# Shaping a minibinder against RimM

A tryptophan, directly after a pair of tyrosines, is the landmark of this site on RimM, a bacterial ribosome maturation factor.

The target sequence: MDADDNIFFAIGRIVKTHGIRGEVQAYSYSDINYFFDYKDVFVQDKYGDKVPHRLVTARVKKGRSVILTLEGVVDLTQAGSLVNTEIFLDRSKLSPLTEGEYYWHEIEGLSVVSVGGERLGVLSGVLATGAHDVYIVKGEKGEILVPAVEQIVKTIDPEKGLMLVDLPLGLIELNAL

The starting binder, 63 residues long: RDYYYDRFSLNGPSNVPIDIKELSKTTKEKLLKLLEYEIEQNGDELDESEIKKIEEIIEELKQ

Predicted starting complex, target first:
């Protein structure tokens, strides 16, 4: 783990320039609202140093793409110099996680076990359906889809590397295929 | 480095939209059955906007 991971949290990557007045297009890694909720960001320079920038404007272009204006980046040359760099927040400025919230890196790879003691596999992905998430569990016989709801996911214990689930019969039958 | 989601909680949707085109055929088939099961079993607990989003995904999966 890089020592900077204790200080900085990556929120996206600048993928190309936008226009001629210094705007950039970024790909959002996570919650796109980080670009709207926080104004003081950092962009990694060619030496690996996190250089502070103030977000002047941000707007959604499409999906996970955002168009940003960074203070001090005012033309195509300056914007172009930032292409393929990552954007970070100061981790100390992030809102604390509330009980029941997790960062993906804390839960990716957990061993998923049924309440009956059967190991189902490893948590490998998440699908957003608009109502709630669906976890993808990679098992020996294929992928198992688990709704991310309290009625089914009983325990998430990153310290023990464990996720405990209680699948109703209908979902057991659905996933056995 | 790509993160699809930053923060997760049970019962709540994430803000990252699903990309149906990236799913395998097997995963699409299972997801379709799961979403139909959820509407049939738990539809009374979903509000109108949630049901509409699920139905849009179901229709996309069936195409």

All structures and binding changes here are computed predictions, not measurements.

At the start, the binder's long opening loop runs past that tryptophan, RimM's Trp104. Its first helix lies across target Leu127, Val134 and Leu145, and its second meets the target loop from Thr129 to Ala131. Each variant makes swaps in the template, meaning the best binder so far.

## The opening loop and the two helices

Up, down or flat: how does Arg7Pro/Leu46Tyr affect binding? Down, by prediction, so the template stays. Binder Arg7 rests against target Tyr34, Leu97 and Tyr103, whereas proline only grazes Tyr102 and Tyr103. Binder position 46 makes little contact with either side chain, and the binder shifts. Losing arginine's long reach may matter, but the two swaps are not separated here.

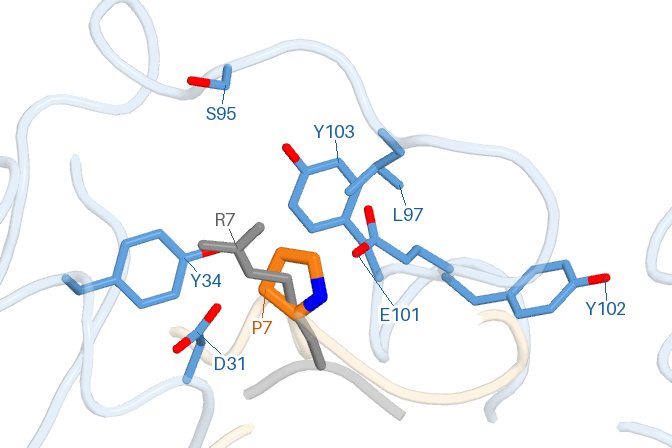
Arg7Pro, with the old side chain in gray, the new one in orange, and target residues including Tyr34, Leu97 and Tyr103 in blue. These views use one predicted model apiece and draw its polar contacts as dashes; some don't hold up in repeat predictions, and the text doesn't count them.

What happens to binding when the binder carries Pro17Gly/Asn42Tyr? It is predicted to stay about level, and neither swap is kept. Neither original residue holds a steady contact. The new glycine brushes target Val126, while the tyrosine finds no partner. The binder moves and loses some packing on target Thr129 and His132, at no evident net cost.

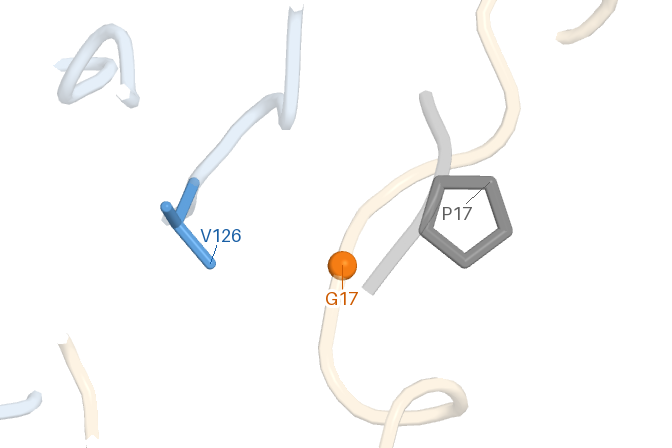
Pro17Gly near target Val126, with the old binder laid onto the new pose.

Would Arg7Pro/Ile57Leu bind any differently from the template? No, essentially no differently in the model, so the template stands. Proline gives up arginine's contacts, while leucine sits on target Thr129 as isoleucine does. The binder resettles, bringing its Tyr3 against target Glu150 and its Ile18 against target Gly125, which may offset the loss.

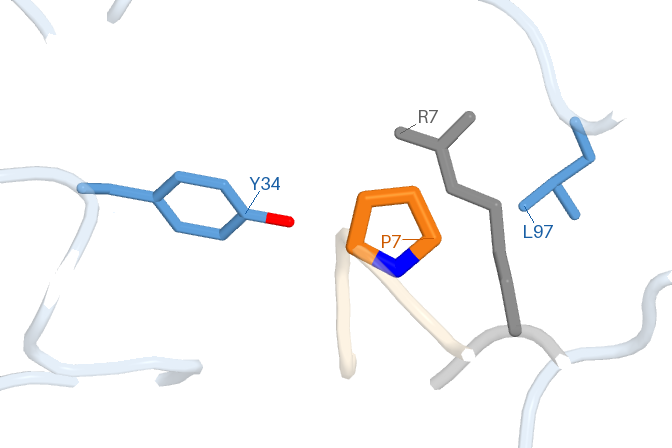
Arg7Pro with target Tyr34 and Leu97, the old binder overlaid on the new pose.

Which binds more strongly, Tyr4Pro/Leu35Tyr/Asn42Tyr or the template? The variant is predicted to be stronger and becomes the template. Where binder Leu35 simply leans on target Thr129, tyrosine hydrogen-bonds to Thr129 and the His132 backbone and packs against both, along with Ala131 and Val134. A ring tipped with a hydroxyl plausibly suits this partly polar patch. Binder Tyr42 now reaches target Gln151, while position 4 stays out of steady contact. No single swap can claim the gain.

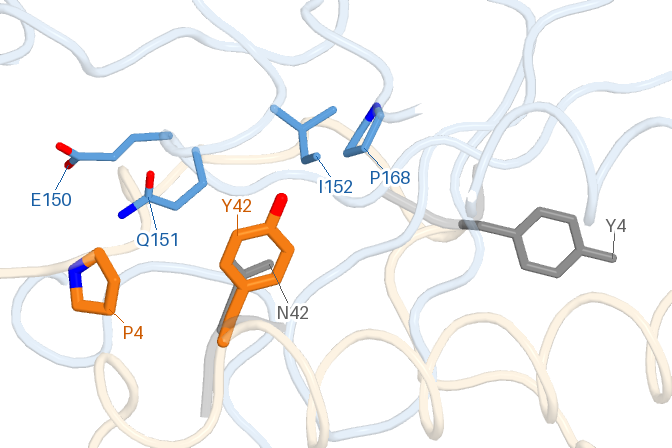
Tyr4Pro and Asn42Tyr with target Glu150, Gln151, Ile152 and Pro168, the old binder overlaid on the new pose.

Does Pro4Tyr/Tyr35Leu reduce affinity? Yes, predicted affinity falls, so the template keeps Pro4 and Tyr35. Leucine retains only the packing on target Thr129 and can form neither side-chain hydrogen bond. The restored Tyr4 actually gains contact with target His105, which makes binder position 35 the likelier source of the loss.

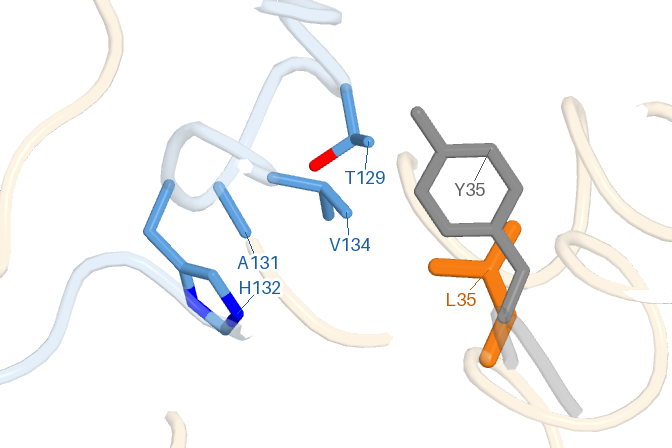
Tyr35Leu beside target Thr129, Ala131, His132 and Val134.

Is Pro17Gly/Thr26Glu/Ile57Leu positive, negative or null for affinity? Negative, the model suggests, and it is set aside. Binder position 17 loses a faint touch on target Ala128, position 26 has no partner either way, and position 57 keeps target Thr129 but loses Ala131. The binder shifts, and its Ile18 lets go of target Leu127 and Ala128. A flexible glycine next door might loosen that stretch, although an earlier variant tolerates it.

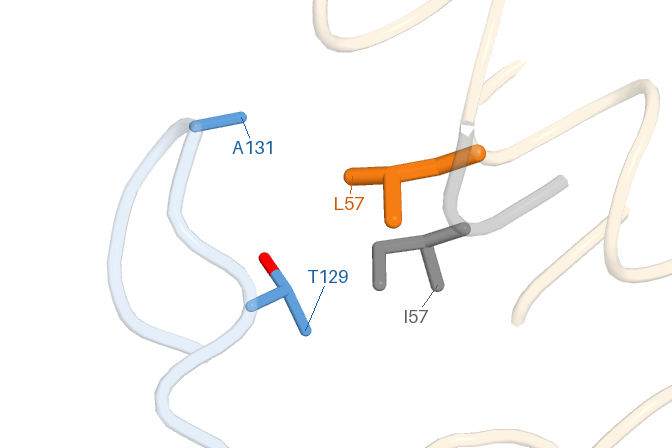
Ile57Leu beside target Thr129 and Ala131.

## The helical face and its flanks

Does Arg1Ala/Tyr5Thr/Tyr37Leu send binding up, down or leave it flat? Roughly flat, as computed, and the template is unchanged. Binder position 1 has no steady partner before or after. Thr5, unlike the tyrosine it replaces, settles against target Phe9, Leu94 and Tyr103. Binder Leu37 keeps target Leu171 but loses tyrosine's contacts with Pro168, Gly170 and Leu174. Gains and losses may cancel.

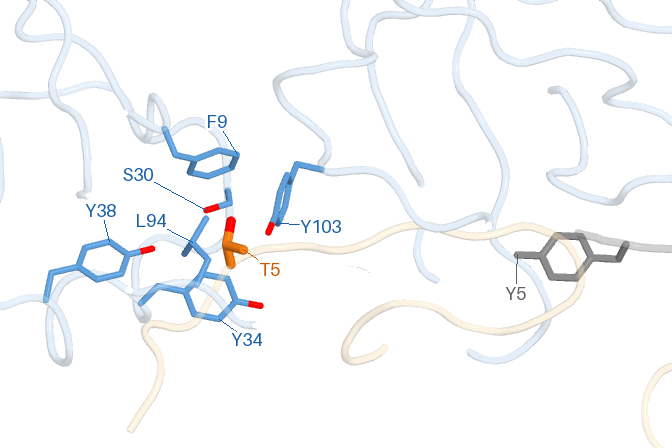
Tyr5Thr with target residues including Phe9, Leu94 and Tyr103, the old binder overlaid on the new pose.

What becomes of binding with Tyr35Ser/Glu38Ser? It is expected to deteriorate, so both swaps are dropped. Binder Ser35 keeps nothing of tyrosine's network around target Thr129. Ser38 only skims target His132, whereas glutamate hydrogen-bonds to it and also reaches Pro147. Serine offers a hydroxyl but seems too short to deliver it to this surface.

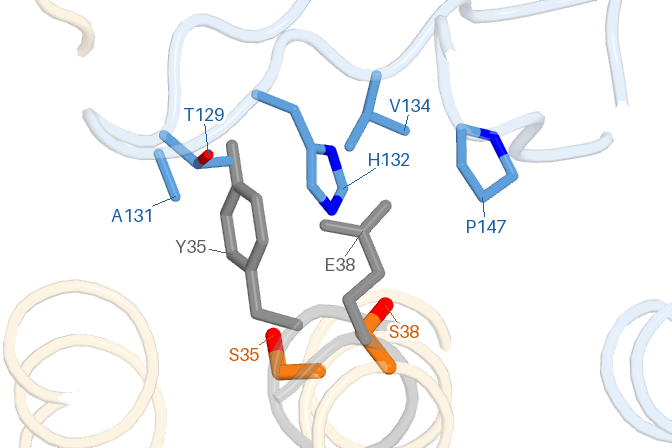
Tyr35Ser/Glu38Ser facing target Thr129, Ala131, His132, Val134 and Pro147.

Would Tyr42Arg/Glu50Tyr change how the binder holds RimM? Yes, it is predicted to bind more strongly, and both swaps enter the template. Binder Glu50 has no steady partner, but tyrosine there lies against target Ala131 and His132, plausibly because a broad ring covers that loop well. Binder position 42 trades packing on target Gln151 for a light touch on Ile152. Farther off, binder Pro4 gains a backbone hydrogen bond with target Trp104, so the benefit may not be purely local.

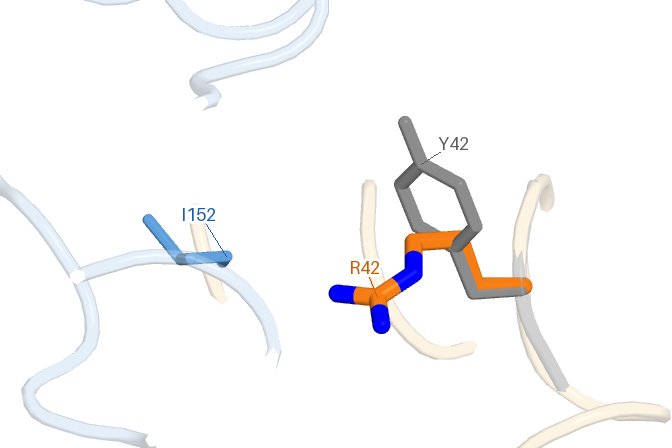
Tyr42Arg near target Ile152, with the old binder laid onto the new pose.

## Around target Trp104 and Thr129

How does Arg7Pro alone rank against the template? The template binds far more strongly in the prediction and is retained. Binder Arg7 now forms salt bridges with target Asp31 and Asp37 besides lying on Tyr34, Leu97 and Tyr103, and its backbone hydrogen-bonds to Asp31. Proline, with no charge and no backbone NH, keeps none of this, and the binder shifts. Arginine's richer role in this template may explain why the cost exceeds that in earlier variants carrying this swap.

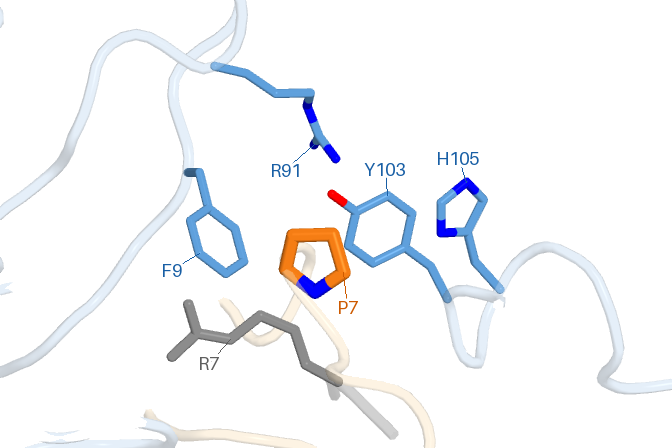
Arg7Pro with target Phe9, Arg91, Tyr103 and His105, the old binder overlaid on the new pose.

Does Ile20Val/Ile57Leu lower affinity? No, it raises predicted affinity, and the pair is carried forward. Binder Val20 rests on target Thr129, which Ile20 scarcely reaches, while position 57 touches Thr129 either way. Binder Val16 also picks up target Gly63. These modest changes do not clearly explain the gain, and earlier variants containing Ile57Leu show no improvement.

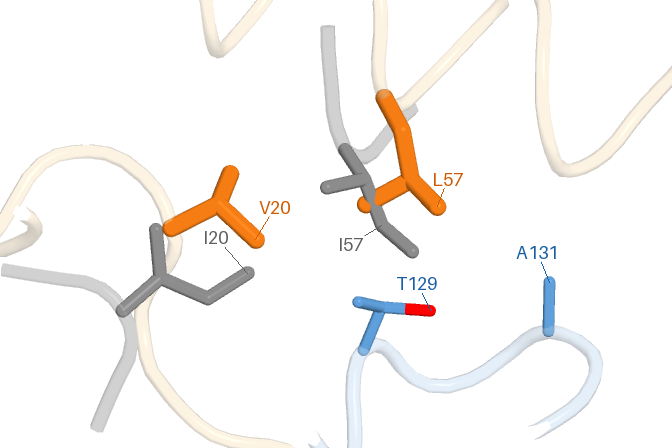
Ile20Val/Ile57Leu beside target Thr129 and Ala131.

How does Phe8Ile rate for affinity: positive, negative or null? Strongly negative by prediction, so Phe8 stays. Both residues make a backbone hydrogen bond to target Tyr102 and contact Trp104 and Ile107, but isoleucine exchanges Val126 for packing on Tyr102 and Tyr135. Binder Tyr3 and Pro4 lose contacts too. Greasiness alone seems insufficient here: the flat ring may seat the loop in a way that a branched side chain cannot.

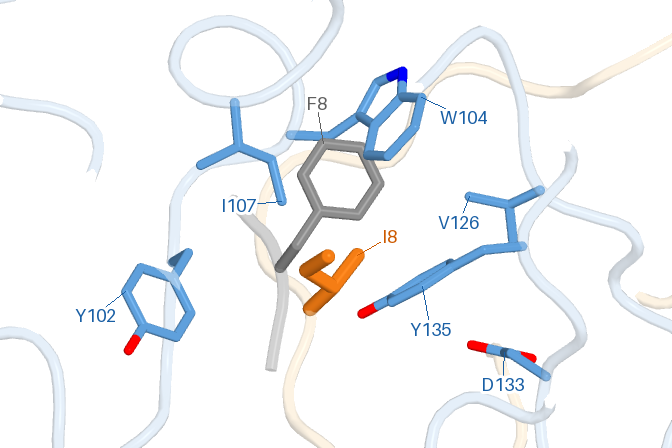
Phe8Ile among target residues including Tyr102, Trp104, Ile107, Val126 and Tyr135.

Up, down or flat for Phe8Ile/Gly12Lys/Leu31Asn? Modelled binding goes down, and the template holds. Binder Ile8 again misses target Val126. Lys12, like glycine, only brushes the target loop around His132. Binder Asn31 keeps leucine's contact with target Leu145 and adds hydrogen bonds to the Glu143 and Leu145 backbones. The binder shifts, and its Pro4 comes off target Trp104 and His105. The new bonds may soften the cost of Phe8Ile without repaying it.

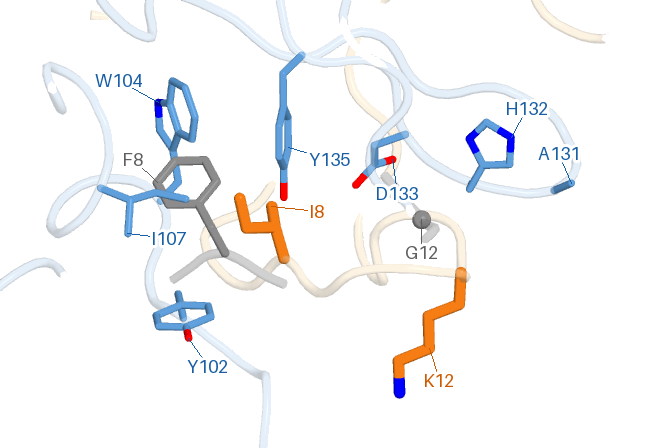
Phe8Ile and Gly12Lys with target residues including Trp104, Ile107, His132 and Asp133.

What happens to binding with Pro4Ala/Arg7Pro? It is predicted to deteriorate sharply, and the variant is discarded. Binder position 4 exchanges backbone hydrogen bonds with target Trp104 and His105 for packing on Phe9. Position 7 loses its salt bridges and lands against target Tyr102 and Ile156. The displaced loop finds new partners, including a salt bridge from binder Asp2 to target Arg91, but these appear to be poor substitutes.

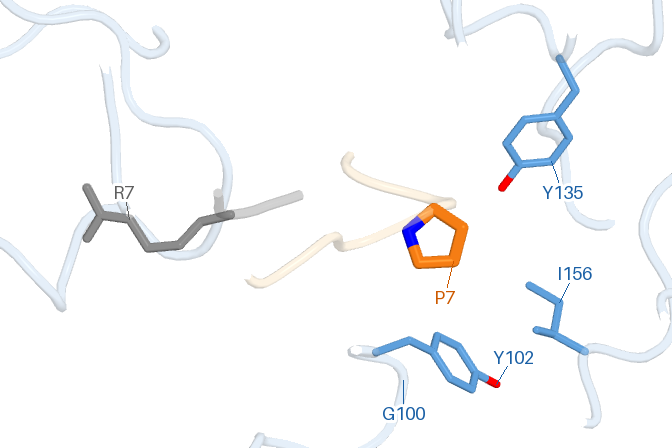
Arg7Pro with target Gly100, Tyr102, Tyr135 and Ile156, the old binder overlaid on the new pose.

## The turn between the helices

Would Leu46Tyr make any difference to binding? Yes, computed binding is stronger, and the swap joins the template. Binder Leu46 has no lasting contact, whereas tyrosine lies against target Val149 and Gln151. As the only swap, it earns the credit, probably because a longer, partly polar aromatic suits a hydrophobic residue with a polar neighbor. Its earlier appearance in a losing variant involves both Arg7Pro and a different template.

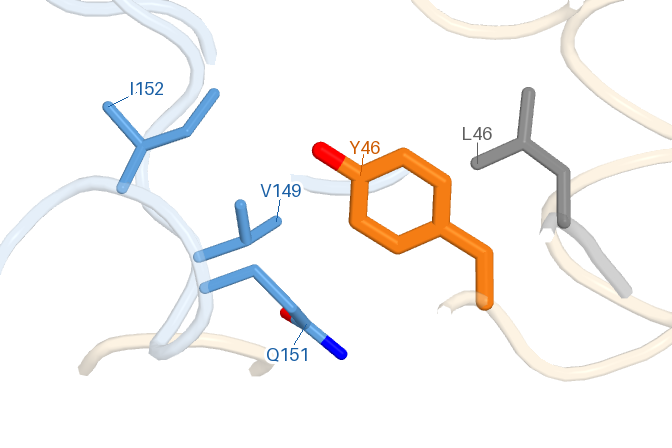
Leu46Tyr beside target Val149, Gln151 and Ile152.

## The N-terminal stretch and the first helix

Which holds RimM more strongly, Pro4Gln/Tyr35Ser or the template? The template does, by a wide predicted margin, and it stays. Binder Gln4 preserves proline's backbone hydrogen bonds to target Trp104 and His105. Ser35, however, loses tyrosine's hydrogen bond to target Thr129 and its packing on Val134. That points to binder position 35, in line with the other variants that remove this tyrosine.

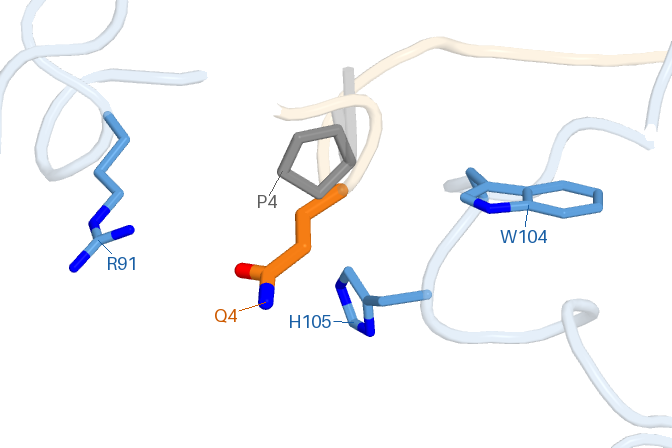
Pro4Gln beside target Arg91, Trp104 and His105.

Does Tyr5His/Asp6Arg/Leu31Ala reduce affinity? Yes, greatly, according to the model, and none of the swaps is kept. Binder Tyr5 by now nestles among target Phe9, Arg91, Tyr103 and His105, and histidine holds none of them. Binder Asp6 hydrogen-bonds to target Ser30, Asp31 and Trp104, despite sharing Asp31's charge. Arginine might look a better match, yet it ends up at target Ala128 and Asp133 as the binder shifts. Binder Ala31 also gives up leucine's packing on target Thr129, Val134 and Leu145, so the blame cannot be apportioned.

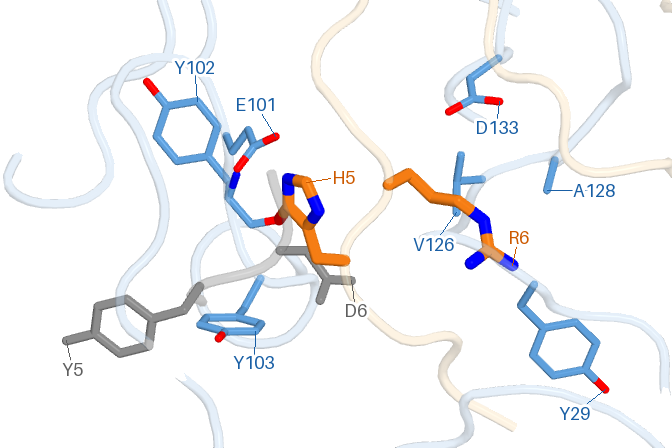
Tyr5His and Asp6Arg with target residues including Tyr103, Ala128 and Asp133, the old binder overlaid on the new pose.

Positive, negative or null: what is Tyr5Ala/Asp6Ser for affinity? Strongly negative, as predicted, leaving the template in place. Alanine loses all of tyrosine's contacts, and serine replaces aspartate's hydrogen bonds with a glancing touch on target Glu101. The binder shifts again, this time with its Leu31 unchanged, so the pair appears to anchor the loop. The earlier tolerance of Tyr5Thr comes in a template where Tyr5 has no steady contact to lose.

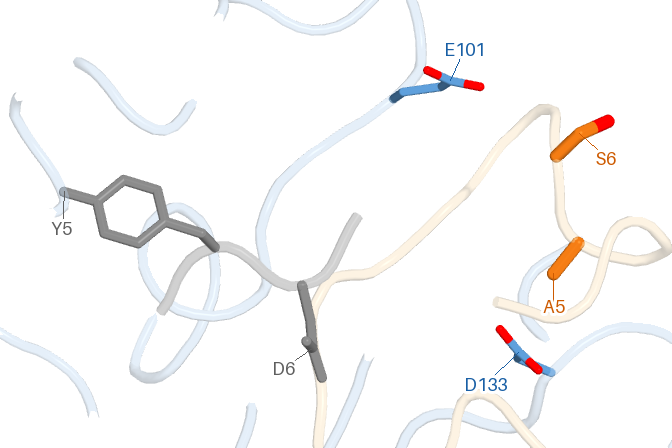
Tyr5Ala/Asp6Ser with target Glu101 and Asp133, the old binder overlaid on the new pose.

## The whole interface

The best design is the template that emerges from the lone Leu46Tyr swap: RDYPYDRFSLNGPSNVPIDVKELSKTTKEKLLKLYEYEIEQRGDEYDESYIKKIEELIEELKQ

It differs from the start by Tyr4Pro/Ile20Val/Leu35Tyr/Asn42Arg/Leu46Tyr/Glu50Tyr/Ile57Leu. It is predicted to bind far better, with a confidently modelled interface.

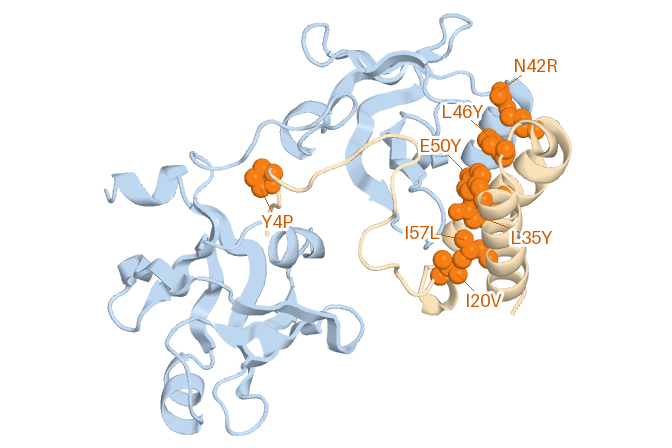
The final complex, with the target pale blue, the binder pale orange, and side chains that differ from the start as orange spheres.

The predictions favor a binder whose opening loop lies closely along target Tyr102 to His105, held by backbone hydrogen bonds from binder positions 4, 6 and 8. Single swaps give the clearest guidance here: arginine over proline at binder position 7, facing target Asp31 and Asp37, and phenylalanine over isoleucine at 8, against target Trp104, Ile107 and Val126. Binder Tyr5 and Asp6 are favored as a pair.

Across the helices and their turn, the predictions favor tyrosines at binder positions 35, 46 and 50, covering the target from Thr129 to Val134 and around Val149 and Gln151. Only Tyr46 is tested alone. Binder Leu31 and Leu34 supply hydrophobic packing near target Leu145, Val20 and Leu57 meet target Thr129, and Arg42 ends up paired with target Asp166.

On these predictions, the things to avoid are proline at binder position 7, isoleucine at 8, smaller side chains at 35, and replacing 5 and 6 together. New contacts gained by pulling the opening loop out of its seat seldom make up for the ones lost.